Fitting an antibody to a helix and its neighbouring loops on Tim50

This site on Dictyostelium discoideum Tim50, a subunit of the mitochondrial inner membrane import translocase, posed a mixed chemical problem. A helix rich in charged and amide side chains lay beside loop backbone and a few nonpolar residues. A binder had to cover the nonpolar surface while replacing the hydrogen bonds that buried polar groups would otherwise make with water.

Target sequence: PGGKKYTLVIDIDALTEITKTSKYPTLYKRAGLDFFLDHLRKDYEIYLYFNGNIPQNKYEQLQFKIDTNGKYFTGLLYPETGIKERNQFSKKIEMLDRDPSKVIFIDAASPYDHPNVINIGKFKSNSKDKLLIELLPVLESF

Starting antibody Fv: VH: EVQLVESGGGLVQPGGSLRLSCAASGFTFSSYSMNWVRQAPGKGLEWVSYISSSGSYIYYADSVKGRFTISRDNAKNSLSLQMNSLRDEDTAVYYCARETVEWDSYGMDVWGQGTTVTVSS VL: DIQMTQSPSSVSASVGDRVTITCRASQGIYSWLAWYQQKPGKAPKFLIYAASSLQSGVPSRFSGSGSGTDFTLTISSLQPEDFATYYCQQANSFPYTFGGGTKVEIK

Predicted starting complex, target first:
Amino acid sequence: PGGKKYTLVIDIDALTEITKTSKYPTLYKRAGLDFFLDHLRKDYEIYLYFNGNIPQNKYEQLQFKIDTNGKYFTGLLYPETGIKERNQFSKKIEMLDRDPSKVIFIDAASPYDHPNVINIGKFKSNSKDKLLIELLPVLESF
Amino acid sequence: EVQLVESGGGLVQPGGSLRLSCAASGFTFSSYSMNWVRQAPGKGLEWVSYISSSGSYIYYADSVKGRFTISRDNAKNSLSLQMNSLRDEDTAVYYCARETVEWDSYGMDVWGQGTTVTVSS
Amino acid sequence: DIQMTQSPSSVSASVGDRVTITCRASQGIYSWLAWYQQKPGKAPKFLIYAASSLQSGVPSRFSGSGSGTDFTLTISSLQPEDFATYYCQQANSFPYTFGGGTKVEIK
Repeated sequence: PGGKKYTLVIDIDALTEITKTSKYPTLYKRAGLDFFLDHLRKDYEIYLYFNGNIPQNKYEQLQFKIDTNGKYFTGLLYPETGIKERNQFSKKIEMLDRDPSKVIFIDAASPYDHPNVINIGKFKSNSKDKLLIELLPVLESF
Repeated sequence: EVQLVESGGGLVQPGGSLRLSCAASGFTFSSYSMNWVRQAPGKGLEWVSYISSSGSYIYYADSVKGRFTISRDNAKNSLSLQMNSLRDEDTAVYYCARETVEWDSYGMDVWGQGTTVTVSS
Repeated sequence: DIQMTQSPSSVSASVGDRVTITCRASQGIYSWLAWYQQKPGKAPKFLIYAASSLQSGVPSRFSGSGSGTDFTLTISSLQPEDFATYYCQQANSFPYTFGGGTKVEIK
């Protein structure tokens, strides 16, 4: 399915922070985001995961801000309504119909049940961490 | 002046089809997501369908899935709702409504006057 | 689907009265709730977004509050033009759903 060896599911909070200090919130990208996604899209199917504290009518706008030319993401994943249930995440991963051992979830928070979770922490816009760049060799070793 | 004008309503028999149109003017239509919302006589508001500004994301209420198709033509500033397999319970005033684009604003800020669809034998 | 339960279904009130309308979501929706006003024969008018923020041009006697599952619309001093039906709508997730409406009538 999808024609690539591995599937990457990335929590939007691991990639960006949206700060709401006024009527015009700002989306900040984690350091190295564009390089990270552009590099990995060659060998990975990449899904952007929306955790449920973002209303669905904003998904297209956010996807565009991260992936302006539509070249990074294979698709979007998001929980069903009422989404604070632990098993909603596992259900969405099952819907991909992929070998679970070849689906890697990059999580911003404490992981839910999934065998291949890499937790890199929630991005805070005042951080200059290089965690995305440091993760590249790990993801390329598969 | 920002304006939405619906048309295409009428009387139709159960099982029939009808196509509603919504003409937009006074704003950059291609920048806004759009909705159809209906209101049966004497009843409350019921959301019917949503289409994103580019047309890439489309959602329907369960009551209309498989029967109604929302579409838009950004070059003509028009929104459409193709309604097939109509039922008595589809009788309503149908409004087109513009979704706000502001990040911190959530809702439908501009509505048309509505067009009436009556489904009866 | 998220059900929105709105109460009361109607209220009789006099000009100058304080009117409170409540809306409860079957699941948490954060603050993603809108309020609309509808007069007979007219399309709804957008009043409040994000549970508590007033749309431009809406009089300050209208206020909204709440988050999570419980929300309130308050009209602090009812005016003649406020006799209408009010609807809440969750905007957190599809399908969008409305409350059943509250008709505010002159006593």

No binding was measured, and all structures and outcomes here were computed predictions. Binder residues carry HC or LC for the heavy or light chain and are numbered sequentially along each, rather than by an antibody convention. Each trial was compared with the parent sequence, the best design up to that point. The starting design could not be placed reliably on the target.

1. HC S54Y and W103M with LC Q27H and S93T were expected to leave affinity for the target about unchanged. The substitutions touched four loops, adding an aromatic ring to CDR-H2 and removing one from CDR-H3. No dependable binding mode emerged, so there were no contacts to interpret, and none of the changes was kept.

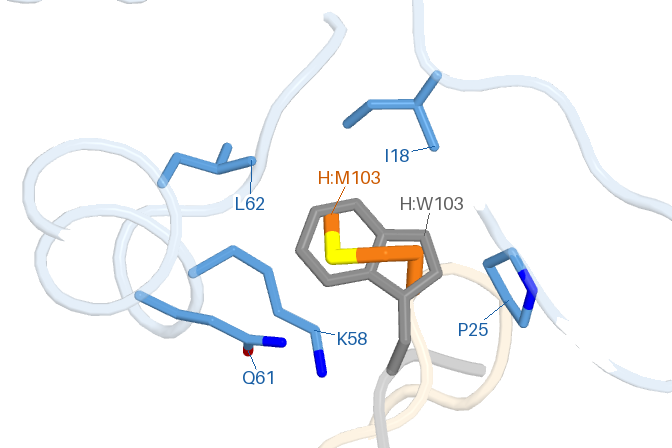
HC W103M is shown near target I18, P25, K58 and L62, with the old side chain gray, the new one orange and target residues blue. Here and below, any dashes link polar atoms that lie close in one sampled model; the description keeps to bonds found in a majority of the models.

2. The LC Q27H and Y96Q variant's predicted engagement with the target remained as poor as that of the parent sequence. An imidazole replaced an amide in CDR-L1, and an amide replaced an aromatic ring in CDR-L3. The antibody's placement stayed uncertain, and the pair was dropped.

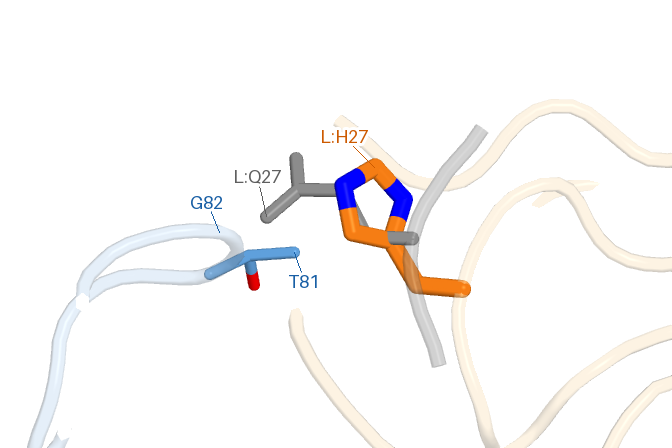
LC Q27H is shown with target T81 and G82.

3. When HC S31D and W103F and LC Y30S were made, recognition of the target was predicted to continue at the same poor level. Added negative charge in CDR-H1 and smaller side chains in CDR-H3 and CDR-L1 still gave no credible complex. The starting design remained the parent sequence.

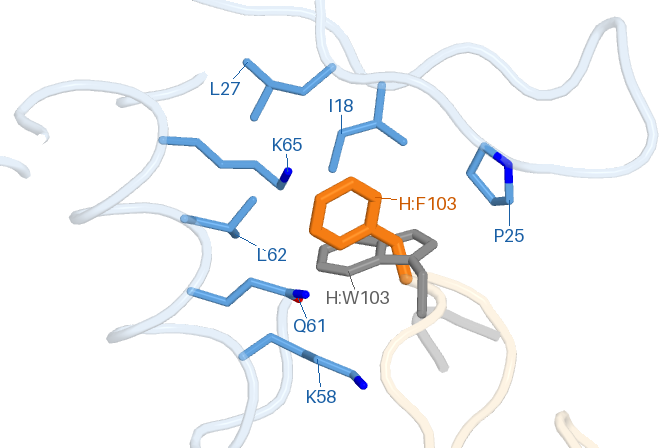
HC W103F is shown with target I18, P25, K58 and L62.

4. With HC Y50W and W103Y and LC Y30S and N92H in place, predicted binding was slightly stronger than for the parent sequence. A defined interface appeared. HC W50 in CDR-H2 rested against target N57, while HC Y103 lay on target I18, P25, K58 and L62, whose hydrocarbon portions suit an aromatic ring. LC H92 in CDR-L3 hydrogen-bonded to the backbone of target G52 and paired its own backbone with that of target Q56. LC S30 made no lasting contact. No single substitution could be credited, and all four were carried forward.

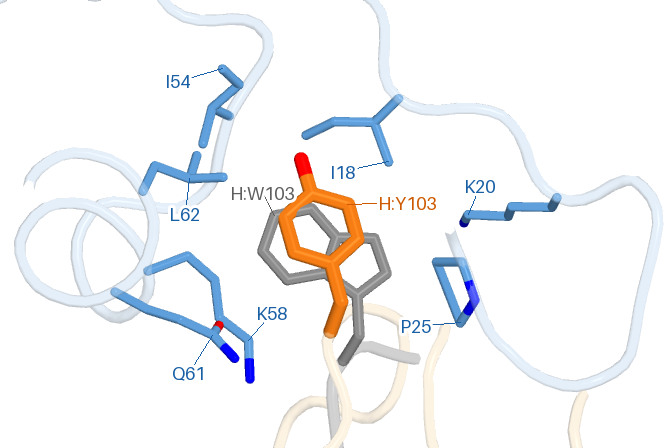
HC W103Y is shown with target I18, P25, K58 and L62.

5. Introduced into the parent sequence, HC W50Y with LC S30Y and H92N produced a loss in predicted binding. These reversions removed the tryptophan beside target N57 and the histidine beside target G52, and the complex became ill-defined again. Only HC Y103 still differed from the start, so it was evidently insufficient alone. The variant was discarded.

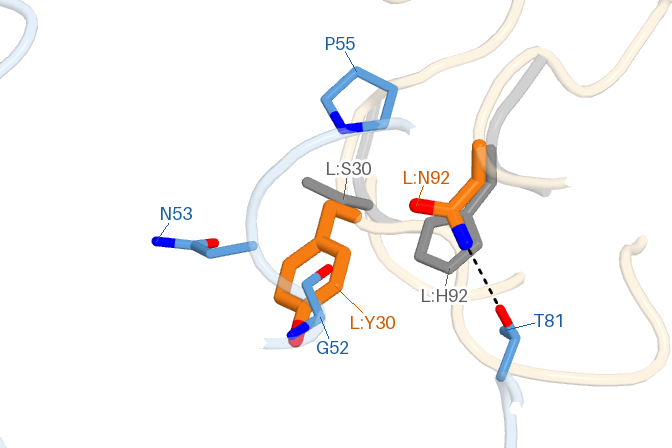
LC H92N and S30Y are shown with target G52, N53, P55 and T81.

6. LC S30Y and S93R left the antibody a far stronger binder in the prediction. LC S93 had only grazed target Q56 and T81. The arginine hydrogen-bonded to target Y59 and the backbone of target I54, and lay along target Q56. LC Y30 covered target G52 and N53, where serine had made no steady contact. LC H92 also met target P55, while LC Q27 lost its bond to the backbone of target G82. Greater reach toward this loop plausibly explained the gain, though the two contributions were not separated. Both substitutions were kept.

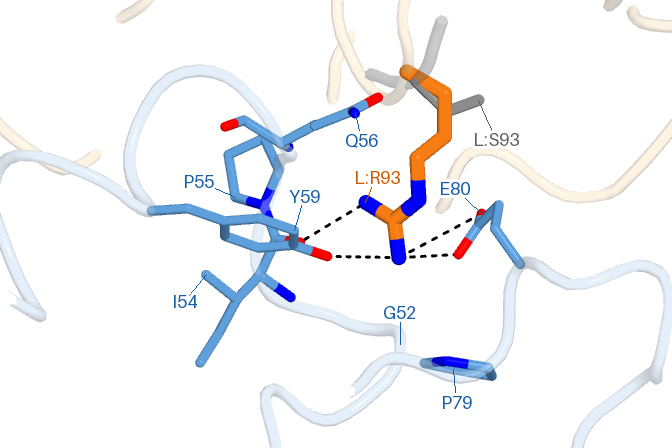
LC S93R is shown with target I54, P55, Q56 and Y59.

7. HC V101T and Y103W, both in CDR-H3, were expected to leave affinity essentially intact. Threonine, like valine, only skimmed the target. Tryptophan kept the tyrosine's contacts with target I18, P25 and L62 and extended to target K58 and Q61. HC E102 gained a salt bridge to target K23, while LC H92 left target P55. The broader coverage brought no net benefit, and the parent sequence stood.

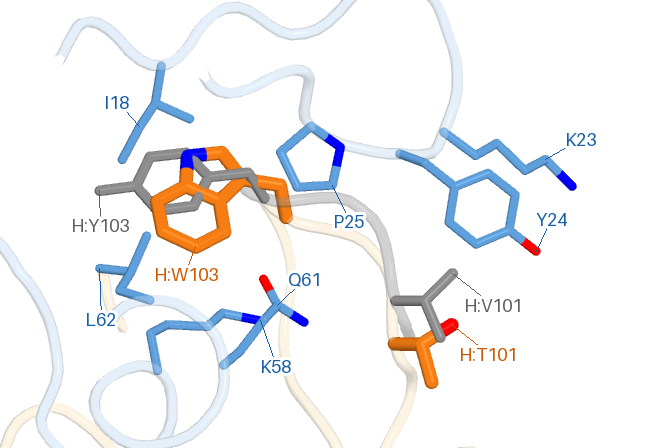
HC Y103W and V101T are shown with target I18, Y24, P25, K58 and L62.

8. The HC S33H and LC H92N variant's engagement with the target was predicted to fade. HC H33 in CDR-H1 bonded to the backbone of target N57, a contact serine had lacked. LC N92 kept the backbone pairing with target Q56 but traded target G52 and P55 for a hydrogen bond to target T81. Elsewhere, HC Y103 lost target L62 and LC A91 lost its bond to target N57. These losses may have outweighed the new contacts, but neither substitution could be blamed alone. Neither was kept.

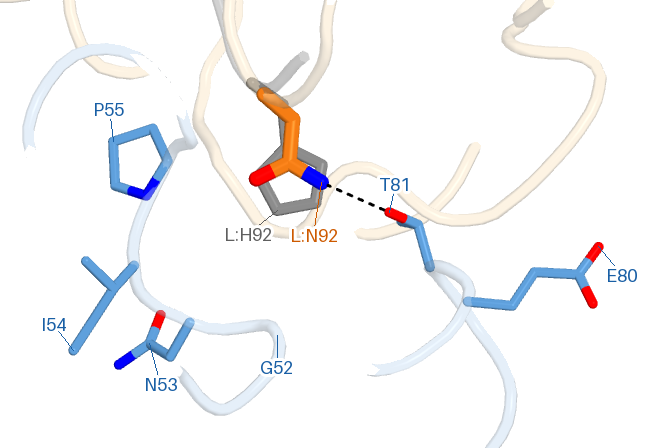
LC H92N is shown with target G52, P55 and T81.

9. When HC V101T, Y103W and D104N were made, recognition was predicted to continue largely unaltered. HC T101 stayed peripheral, and HC W103 spread from the same nonpolar patch to target K20 and K58. Neutral HC N104 settled against target K20, which the aspartate had only brushed. Losses elsewhere, including the hydrogen bond from HC Y57 to target Q63, may have offset these gains. The parent sequence was retained.

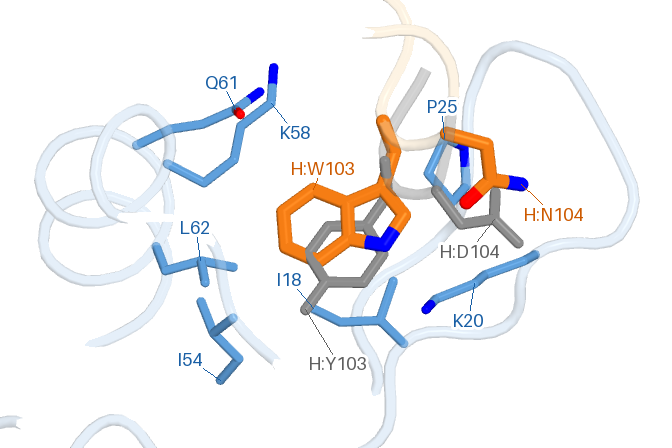
HC Y103W and D104N are shown with target I18, K20, P25, K58 and L62.

10. With HC S33N, S53Y and Y103W in place, modelled binding was slightly stronger than for the parent sequence. HC Y53 in CDR-H2 lay across target E60 and Q61, where serine had scarcely reached the helix. HC W103 added target K58 to its patch, and HC N33 lightly touched target N57. HC E99 lost a hydrogen bond to target N57, and LC H92 lost contact with target P55. Since HC Y103W had appeared in two neutral variants, the new ring on the helix was a plausible but unproven source of the gain. All three were carried forward.

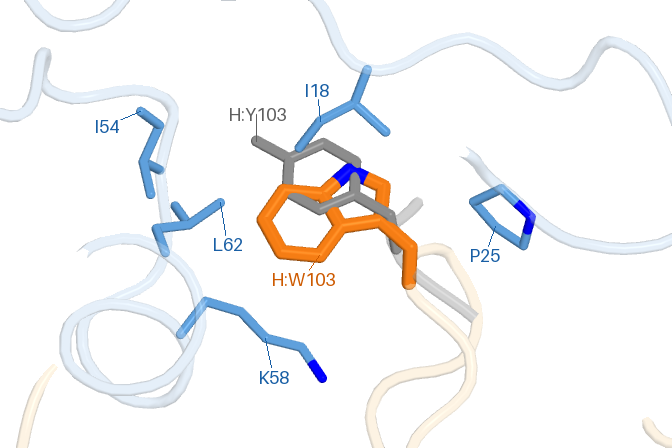
HC Y103W is shown with target I18, P25, I54, K58 and L62.

11. Introduced alone into the parent sequence, LC H92N produced little net change in predicted binding. The bond to target G52 disappeared, as did that from LC W32 to the backbone of target N53. The pairing with target Q56 survived, as befitted a bond between backbones. HC Y53 and Y57 gained contact with target F64 and L76, respectively, perhaps compensating. Histidine thus seemed dispensable in this background, although it stayed in the parent sequence.

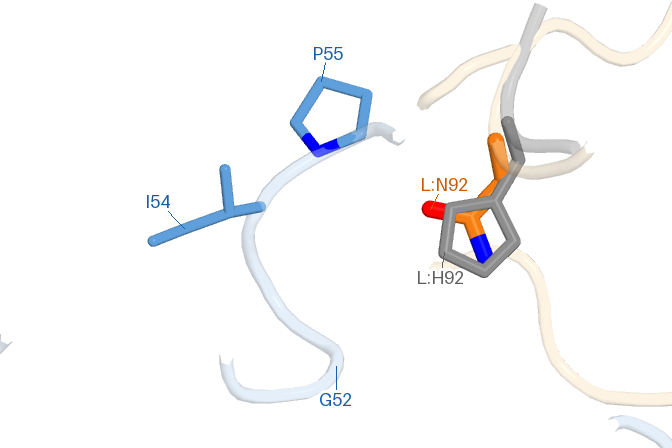
LC H92N is shown with target G52, I54 and P55.

12. LC A91Y and H92N left the antibody a comparable binder by prediction. The backbone of LC A91 had hydrogen-bonded to target N57, whereas the bulkier tyrosine merely brushed target P55 and N57. LC N92 again held target Q56 and released target G52. New contacts, including a hydrogen bond from HC S56 to target E60, may have balanced the losses. The pair was not adopted.

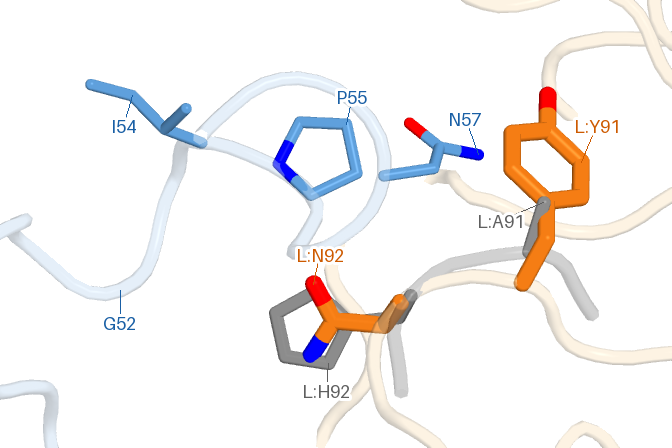
LC H92N and A91Y are shown with target G52, I54, P55 and N57.

13. HC S52D and Y106T were expected to leave affinity roughly where it was. HC S52 had hydrogen-bonded to target E60, but the aspartate, possibly repelled by the like charge, only grazed target Q61. HC position 106 stayed marginal. The antibody shifted, losing further CDR-H2 contacts with target N57 and E60 while gaining others, including a salt bridge from HC E99 to target K58. A similar outcome therefore concealed a different arrangement. The parent sequence stood.

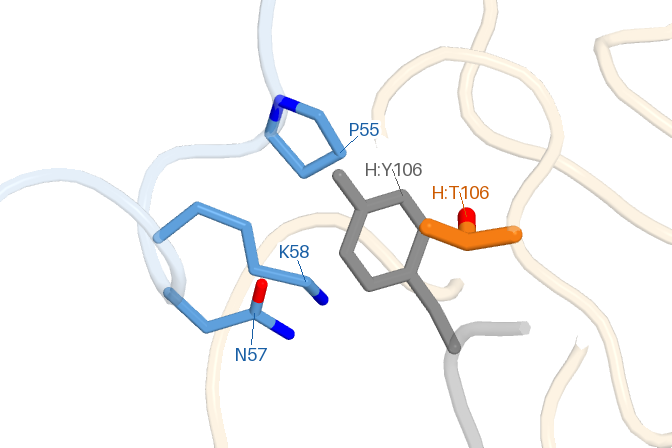
HC Y106T is shown with target P55, N57 and K58.

14. The HC I58T, V101T and Y106W variant's computed engagement with the target remained about steady. HC position 58 made no stable contact with either side chain, and HC positions 101 and 106 still only skirted the area around target K58. Their place at the margins probably explained the tolerance. New contacts nearby, such as HC Y59 against target Q56, brought no clear gain, and the substitutions were dropped.

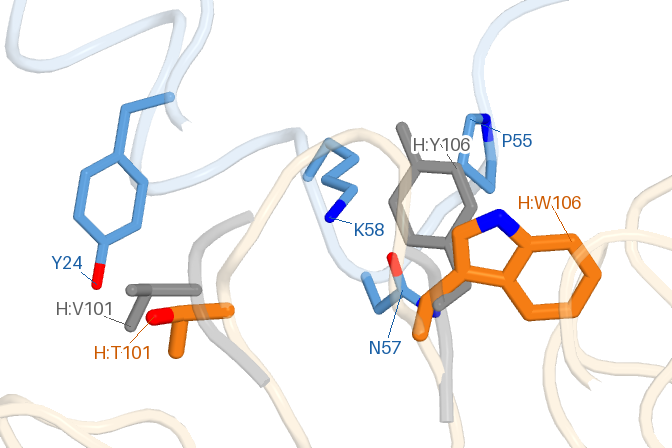
HC V101T and Y106W are shown with target Y24, P55, N57 and K58.

The best design overall came from trial 10: VH: EVQLVESGGGLVQPGGSLRLSCAASGFTFSSYNMNWVRQAPGKGLEWVSWISYSGSYIYYADSVKGRFTISRDNAKNSLSLQMNSLRDEDTAVYYCARETVEWDSYGMDVWGQGTTVTVSS VL: DIQMTQSPSSVSASVGDRVTITCRASQGIYSWLAWYQQKPGKAPKFLIYAASSLQSGVPSRFSGSGSGTDFTLTISSLQPEDFATYYCQQAHRFPYTFGGGTKVEIK

It differed from the start by HC S33N, Y50W and S53Y and LC N92H and S93R, with HC W103 and LC Y30 restored along the way. Its predicted binding was far better than that of the starting design, although confidence in the interface was only moderate.

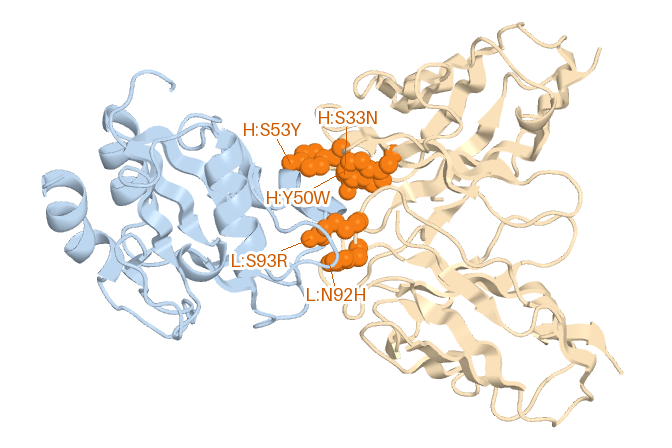
The final complex is shown with the target pale blue, the binder pale orange and side chains that differ from the start as orange spheres.

The predictions favored a light chain that followed the target from G52 to N57. The largest gain came with aromatic LC Y30 and long, hydrogen-bond-donating LC R93 together, alongside bonds from LC W32 and Y96 and the backbones of LC A91, H92 and F94. LC position 92 accepted histidine or asparagine in the final background. On the heavy chain, the favored design placed aromatic rings against the helix and its nonpolar neighbours: HC W50 on target N57, HC Y53 and Y57 around target E60, and HC W103, where tyrosine also fitted, on target I18, P25 and L62. Small hydroxyl side chains at HC 52 and 54 bonded to target E60.

The predictions argued against reverting HC W50 and LC H92 together, at least in the background tested, and against pairing HC S33H with LC H92N. They offered little reward for varying the marginal HC positions 58, 101 and 106, or for adding contacts at the expense of existing ones.